# Editing a minibinder against gluconokinase

The target is gluconokinase from Lipomycetaceae: MSHSYTVWVVAGPAGCGKTTVAEFLSKELDAPYVEGDSLHSAENIHKMSIGIALTDDDREPWLKKIVPETFHSIKAQSKPEGQHYGIVTCSALKKKYRDVIRASIRELRDRYGVSVGVRFLFMSMDEEVLLERVRGRQGHYMKESMVASQLRIQELPTVSEIDSVYLNVTHKTPDEVNKLAMQAVRSLP

The starting minibinder is: MTKKELKKKIDKIVKEYPPDRKTLFLLPFDDGSSLSLLAIPPKDPDDPNAKPRFNLSEPKGDEEFSEKQEKKIKKFLKELKKALKKQKKKRKR

A model of the two together, with the target as the first chain:
């Protein structure tokens, strides 16, 4: 299904290269790039800063911003009518988080009367390889435990998630991953 | 090996080990071209008549792959089978 506006969510655990892919896609598609973590409320930022884990109730308002804020960035480009893309990073590790993001599209369609779609590029890496990469960095032992936790809780896209493409990026170079990301976009216009 | 023969081999693997999710695979060749495969799960995993699908993007050129490409393709097919088989095991647990 083709949309006038398509938001690509680059998803998956930390350390898999989401930012690199998002920057590449932004350049190749002439699309704005939004860092999804920048959309957290001040309250969520505070909780995270003092070591309090966010609840799903804390996440929901943030998840609801992912697509609308990226859509507004597309509109701010003032491009002529046609197909337009926006790129946003968001771990979106569980299906229920991806479902909150999907639901936010309905409000946009109703408000603006436009064809808006969302797609997920879910990046992951074999646990052993990802932990070895993180372990190889000096002073990052806490980051290793965070990555291990994310791998345990992640829910890879299911068969019902027809808007999602899974990339296993284990042992892939950045160039190979970027080629895969562009192919995913071409495969789900 | 021909592109048609490759499609038949991929079809057999994907039908034997249906993916749980749309999964993209890449095989780069030395000349900078690549082969990419999007493996697509059946629409309804509980429907025995629902079949998995795939989209294959191939390098432009001749219908037959070179001997060097064919060697890499054979390795790719083994890795594809292994990867999809691994998805099936996780699905049960």
């Amino acid at each position: 299904m083709s949309h006038s506006y398509t938001v690509w969510v680059v998803a998956g655990p930390a350390g898999c290269g989401k930012t690199t892919v998002a920057e590449f896609l932004s350049k190749e598609l002439d699309a704005p790039y939004v860092e999804g973590d920048s959309l957290h409320s001040a309250e969520n930022i505070h909780k995270m800063s003092i070591g309090i884990a966010l609840t799903d109730d804390d996440r929901e308002p943030w998840l609801k911003k992912i697509v609308p804020e990226t859509f507004h960035s597309i509109k701010a480009q003032s491009k002529p009518e046609g197909q337009h893309y926006g790129i946003v990073t968001c771990s979106a590790l569980k299906k229920k988080y991806r479902d909150v993001i999907r639901a936010s599209i309905r409000e946009l369609r109703d408000r603006y009367g436009v064809s808006v779609g969302v797609r997920f590029l879910f990046m992951s890496m074999d646990e052993e390889v990802l932990l070895e990469r993180v372990r190889g960095r000096q002073g990052h032992y806490m980051k290793e435990s965070m990555v291990a936790s994310q791998l345990r809780i992640q829910e890879l896209p299911t068969v019902s998630e027809i808007d999602s493409v899974y990339l296993n990026v284990t042992h892939k170079t950045p160039d190979e991953v970027n080629k895969l990301a562009m192919q995913a976009v071409r495969s789900l216009p | 090996m021909t592109k048609k023969e490759l499609k038949k081999k991929i079809d057999k693997i994907v039908k034997e080990y249906p993916p749980d999710r749309k999964t993209l695979f890449l095989l780069p060749f030395d000349d900078g071209s690549s082969l990419s495969l999007l493996a697509i799960p059946p629409k309804d995993p509980d429907d025995p008549n629902a079949k998995p699908r795939f989209n294959l993007s191939e390098p432009k050129g001749d219908e037959e792959f070179s001997e060097k490409q064919e060697k890499k393709i054979k390795k790719f097919l083994k890795e594809l089978k292994k990867a999809l088989k691994k998805q099936k095991k996780k699905r049960k647990r």

All structures and outcomes here are computational predictions, and none has been tested in the lab.

## p.Leu24Gly

Leu24, in the binder's first strand, forms a backbone hydrogen bond with target Tyr166 and nestles against Leu167, Leu180, Gln183 and Ala184. The p.Leu24Gly variant's predicted grip is about the same as before, so the starting design remains the reference for comparison.

Glycine keeps the hydrogen bond but gives up the side-chain packing. Elsewhere, binder Leu38 gains contact with target Val165, while binder Lys22 loses its packing against target Ile162. The backbone may matter more here than the side chain.

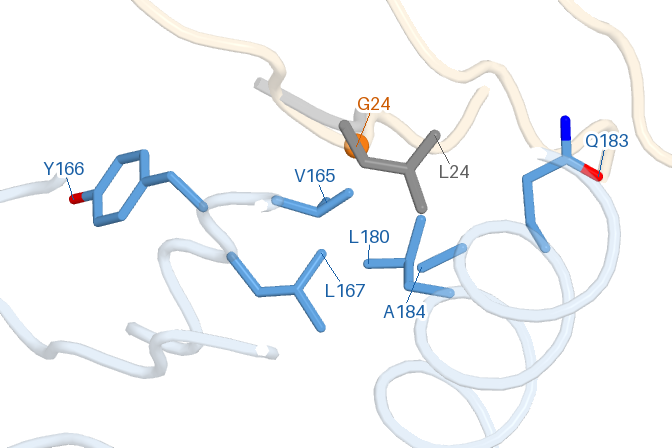
The p.Leu24Gly edit, with the old side chain in gray, the new residue in orange, and target residues including Tyr166, Leu167 and Leu180 in blue. Only one of the repeated predictions is pictured each time, with dashes for its possible hydrogen bonds; the text counts only contacts that most of the models share.

## p.Lys86His

Lys86, in the binder's second helix, makes a salt bridge with target Asp126. If p.Lys86His is introduced, binding is predicted to suffer, and lysine stays.

The variant cannot be placed reliably on the target. Histidine is shorter than lysine and mostly uncharged at neutral pH, so it is probably a poor partner for the aspartate.

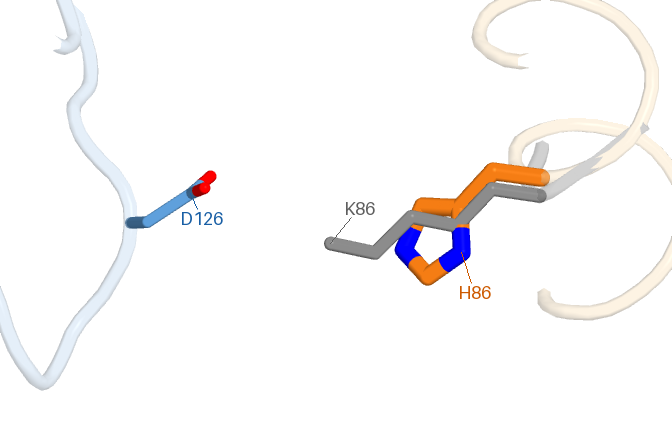
The p.Lys86His edit with target Asp126.

## p.Asp20Thr

Binder Asp20 lies in a loop, where its backbone hydrogen-bonds to that of target Val159. Making p.Asp20Thr in the binder strengthens predicted binding, and this variant becomes the reference.

Threonine makes the same backbone bond, so the contacts do not explain the gain. Removing a negative charge or changing the loop's preferred shape might contribute.

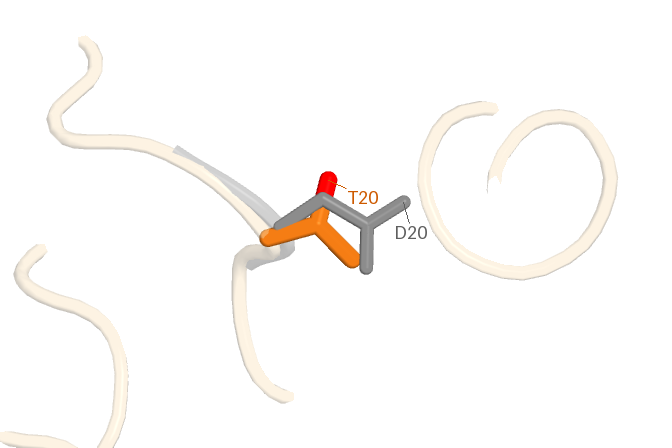
The p.Asp20Thr edit, with no target residue close enough to be drawn.

## p.Leu38Val

Leu38, in the binder's second strand, only grazes target Val165, Ser187 and Leu188. The computed verdict on p.Leu38Val is a greatly impaired binder, and the edit is dropped.

No dependable bound arrangement emerges, and such light contacts hardly account for so large a loss. Valine is shorter and branches closer to the backbone, which may disturb how the binder itself packs.

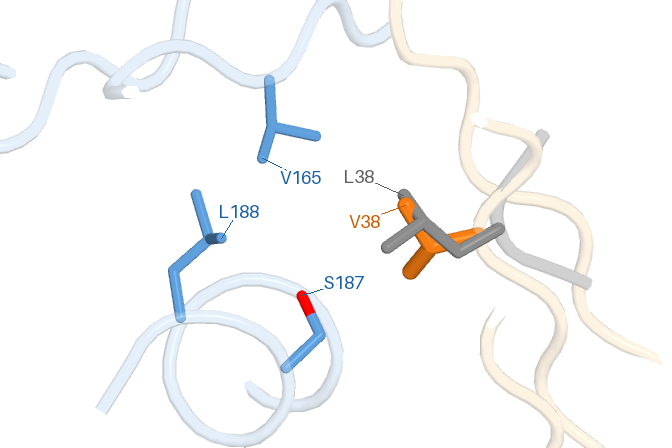
The p.Leu38Val edit with target Val165, Ser187 and Leu188.

## p.Asn49Asp

Asn49 sits in a binder loop and has no lasting contact with the target. With p.Asn49Asp, modelled binding holds steady, and the reference is unchanged.

Aspartate finds no regular partner either. A residue of similar shape away from the interface seems to matter little, even when it adds a charge.

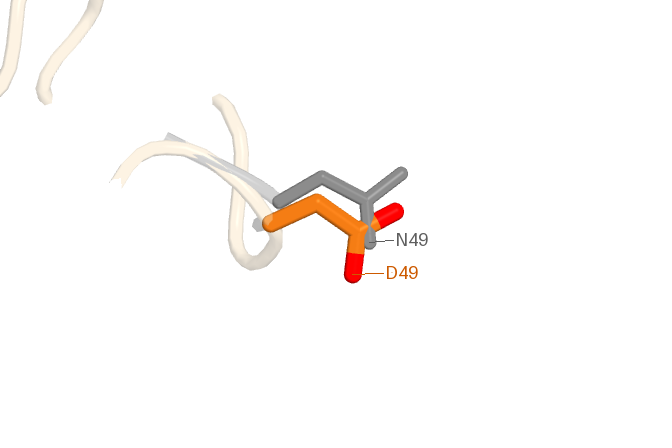
The p.Asn49Asp edit, with no target residue near enough to show.

## p.Lys22Glu

Binder loop residue Lys22 rests against target Ile162 and hydrogen-bonds to its backbone, while also pairing backbone to backbone with target Tyr166. The p.Lys22Glu variant's predicted grip is far looser, so lysine is retained.

Where this variant would sit on the target is uncertain. A negative charge may be unwelcome near backbone carbonyls and target Glu161, and a charged glutamate side chain cannot donate a hydrogen bond.

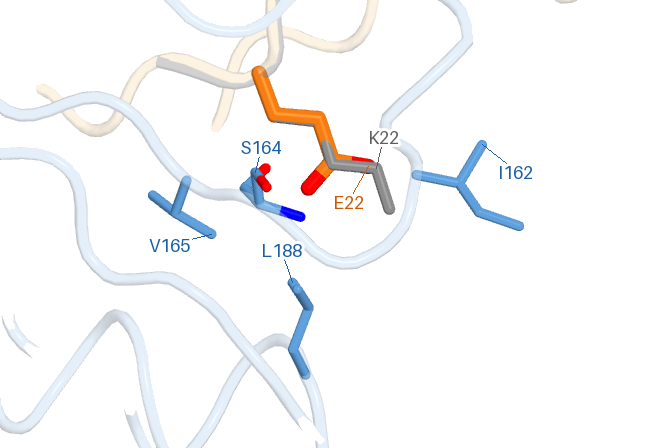
The p.Lys22Glu variant laid onto the reference's pose, with target Ile162, Ser164, Val165 and Leu188.

## p.Lys22Pro

Proline now replaces the same binder lysine, which links the loop to target Ile162 and Tyr166. If p.Lys22Pro is introduced, the expected result is severe impairment, and the reference stands.

The prediction settles on no clear complex. Proline has neither a backbone NH nor a side-chain donor, and its ring restricts the chain, so it probably cannot reproduce the lysine's hydrogen bonding.

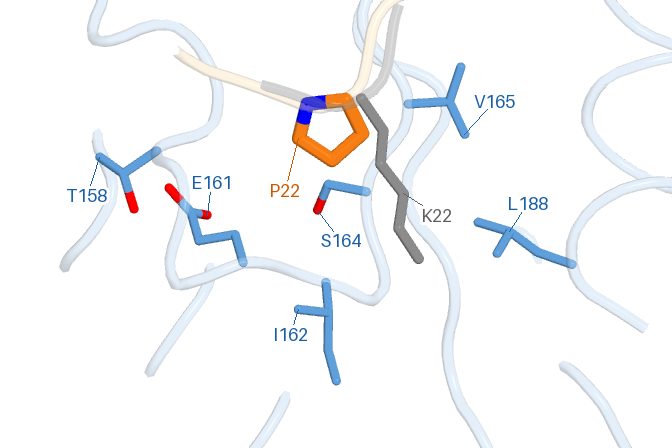
The p.Lys22Pro edit with target residues including Glu161, Ile162 and Ser164.

## p.Gln87Phe

Gln87, in the binder's second helix, brushes target Tyr166. Placing p.Gln87Phe in the binder weakens predicted binding, and the edit is not kept.

Phenylalanine also just skims Tyr166, so the two rings gain no substantial packing. Binder Leu26 picks up contact with target Glu176, but that does not offset the loss. Position 87 may prefer a polar side chain.

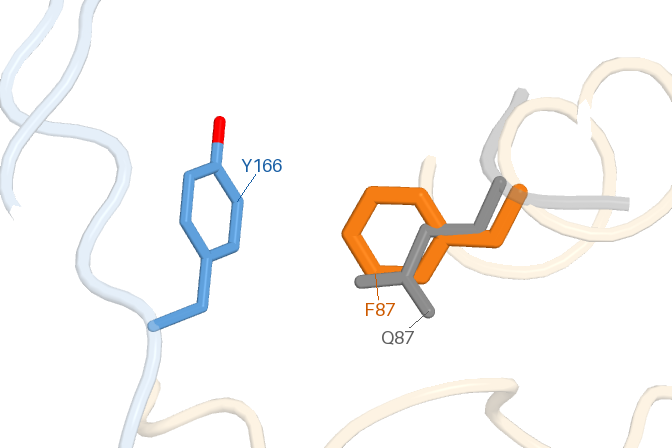
The p.Gln87Phe edit with target Tyr166.

## p.Gln87Leu

This edit puts leucine in place of binder Gln87, at its glancing contact with target Tyr166. The computed verdict on p.Gln87Leu is a much poorer binder, so glutamine stays.

The variant has no trustworthy bound position. With both an aromatic and an aliphatic replacement faring worse, glutamine's polarity looks useful, although its faint target contact does not reveal why.

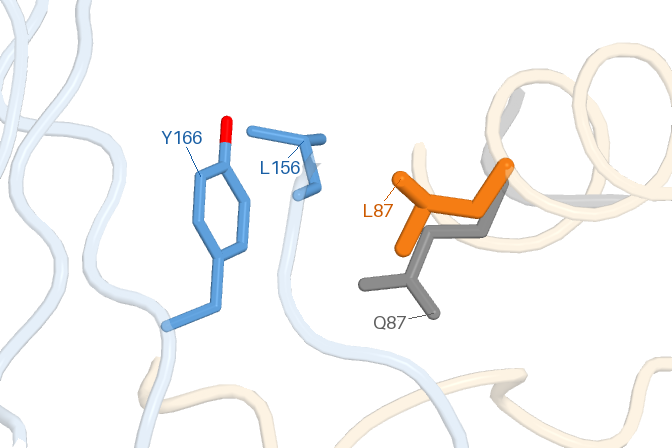
The p.Gln87Leu edit with target Leu156 and Tyr166.

## p.Leu26Phe

Leu26, in the binder's first strand, leans on Leu180 in a target helix. With p.Leu26Phe, predicted binding weakens sharply, and the reference keeps leucine.

The modelled complex is too uncertain to assign new contacts. One plausible explanation is that the larger, rigid ring does not fit where leucine meets the helix.

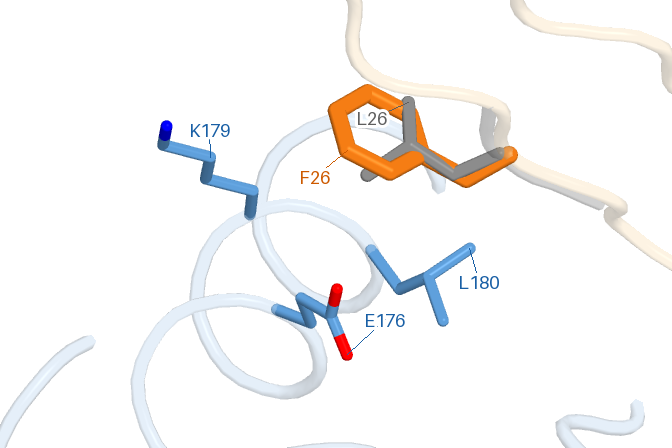
The p.Leu26Phe edit with target Glu176, Lys179 and Leu180.

## p.Pro28Val

Further along the binder's first strand, Pro28 makes only faint contact with target Glu176. The p.Pro28Val variant's predicted grip is far tighter. It becomes the reference, carrying p.Asp20Thr with it.

Valine lightly touches target Lys179, and binder Ser36 gains a hydrogen bond to target Gln183. The benefit may be largely indirect: valine suits strands and restores the backbone NH that proline lacks, which could seat the binder's sheet better against the target helix.

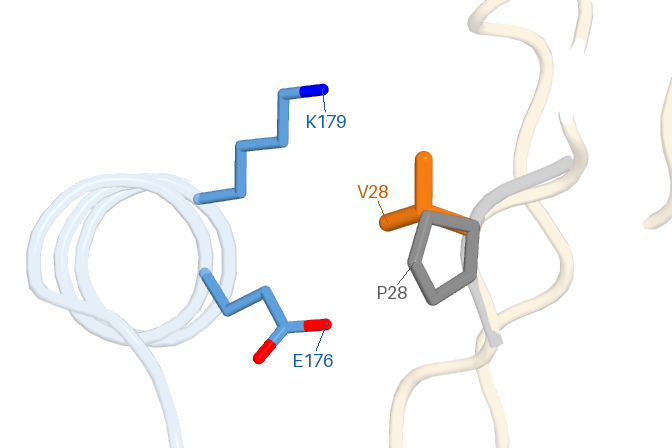
The p.Pro28Val edit with target Glu176 and Lys179.

## p.Ser36Phe

Ser36, in the binder's second strand, now both touches target Gln183 and hydrogen-bonds to it. If p.Ser36Phe is introduced, the prediction is a large improvement, and the edit joins p.Asp20Thr and p.Pro28Val in the reference.

Phenylalanine gives up the hydrogen bond but lies against both Lys179 and Gln183 of the target. These polar residues have nonpolar stretches in their side chains, and covering them with a broad ring probably outweighs the lost bond.

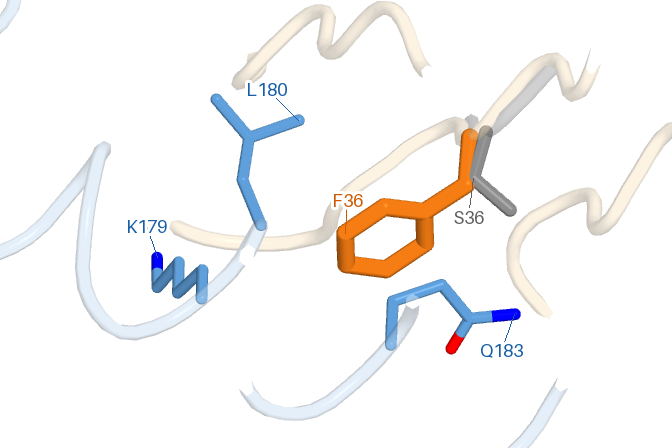
The p.Ser36Phe edit with target Lys179, Leu180 and Gln183.

## p.Leu24Pro

Binder Leu24 still pairs with the backbone of target Tyr166 and contacts Leu167, Leu180, Gln183 and Ala184. Making p.Leu24Pro in the binder greatly weakens modelled binding, and the edit is discarded.

No convincing bound structure results. Glycine was tolerated here in the starting design, so lost side-chain packing is unlikely to be the main cause. More likely, proline's missing NH and constrained backbone break the pairing between binder and target strands.

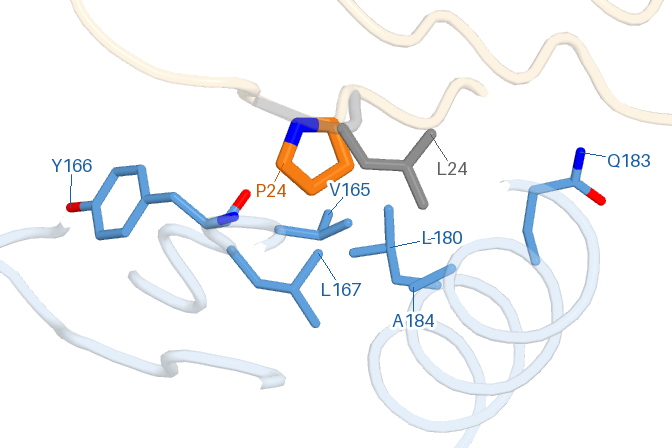
The p.Leu24Pro variant laid onto the reference's pose, with target residues including Tyr166, Leu167 and Leu180.

## p.Pro41Ile

Pro41, in a binder loop, sits against target Val159. The computed verdict on p.Pro41Ile is a badly impaired binder, so proline remains.

Isoleucine still reaches Val159, but binder Lys22 loses its packing against target Ile162. That contact also disappeared with p.Leu24Gly at no clear cost, so it is an incomplete explanation. Proline's rigidity may hold this loop in a useful shape.

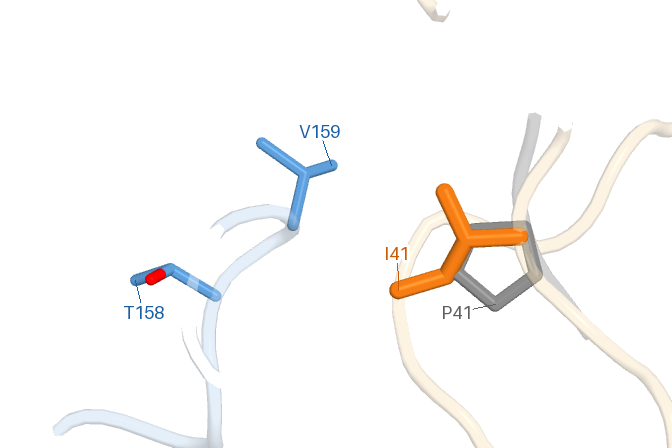
The p.Pro41Ile edit with target Thr158 and Val159.

## p.Lys22Gln

Binder Lys22 continues to touch target Ile162 and to hydrogen-bond with the backbones of Ile162 and Tyr166. With p.Lys22Gln, predicted binding holds steady, and the reference keeps lysine.

Glutamine preserves those contacts and adds a hydrogen bond to the backbone of target Ser164. A positive charge therefore seems dispensable. Unlike glutamate and proline, both lysine and glutamine offer a side-chain hydrogen-bond donor, which may be what this site needs.

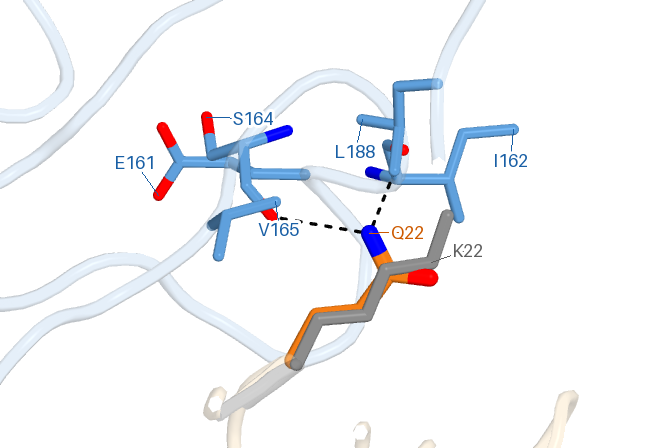
The p.Lys22Gln edit with target residues including Glu161, Ile162 and Ser164.

## p.Leu38Val alongside Val28 and Phe36

In the current reference, binder Leu38 has only marginal contact with target Val165 and Ser187. The p.Leu38Val variant's predicted grip is far looser, as it was on the earlier background, and leucine stays.

Valine just reaches Ser187, and binder Lys22 no longer rests against target Ile162. The repeated loss suggests that leucine's length or shape supports the surrounding interface, though its direct contacts leave the cause unclear.

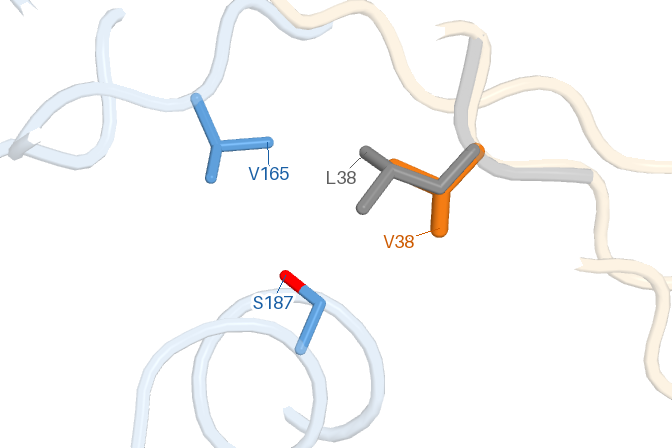
The p.Leu38Val edit with target Val165 and Ser187.

## p.Asp20Thr + p.Pro28Val + p.Ser36Phe

The best design overall combines these three edits. It has a confidently modelled interface and is predicted to bind far better than the starting minibinder.

Its sequence is: MTKKELKKKIDKIVKEYPPTRKTLFLLVFDDGSSLFLLAIPPKDPDDPNAKPRFNLSEPKGDEEFSEKQEKKIKKFLKELKKALKKQKKKRKR

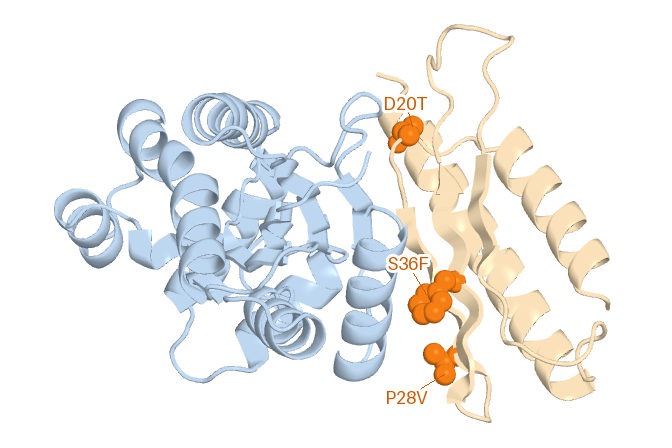
The whole final complex, with the target in pale blue, the binder in pale orange, and the side chains from p.Asp20Thr + p.Pro28Val + p.Ser36Phe as orange spheres.

## What this target wants from a binder

The predictions favor an interface built on backbone hydrogen bonds, from binder Thr20 to target Val159 and from binder Lys22 and Leu24 to target Tyr166. Binder Arg21 and Thr23 add packing around that tyrosine, though neither was varied. Position 20 does better with threonine than aspartate, position 22 appears to need a donor such as lysine or glutamine, and position 24 needs a backbone able to pair with a strand.

Against the target helix, the favored binder residues are leucine at 26, strand-forming valine at 28 and aromatic phenylalanine at 36. Around them, the predictions support keeping binder Leu38, Pro41 and polar Gln87, along with Lys86 for its salt bridge to target Asp126.

The binder changes they disfavor are proline at 22 or 24, glutamate at 22, phenylalanine at 26, valine at 38, isoleucine at 41, histidine at 86 and hydrophobic replacements at 87. Even a residue with little target contact can be costly to change.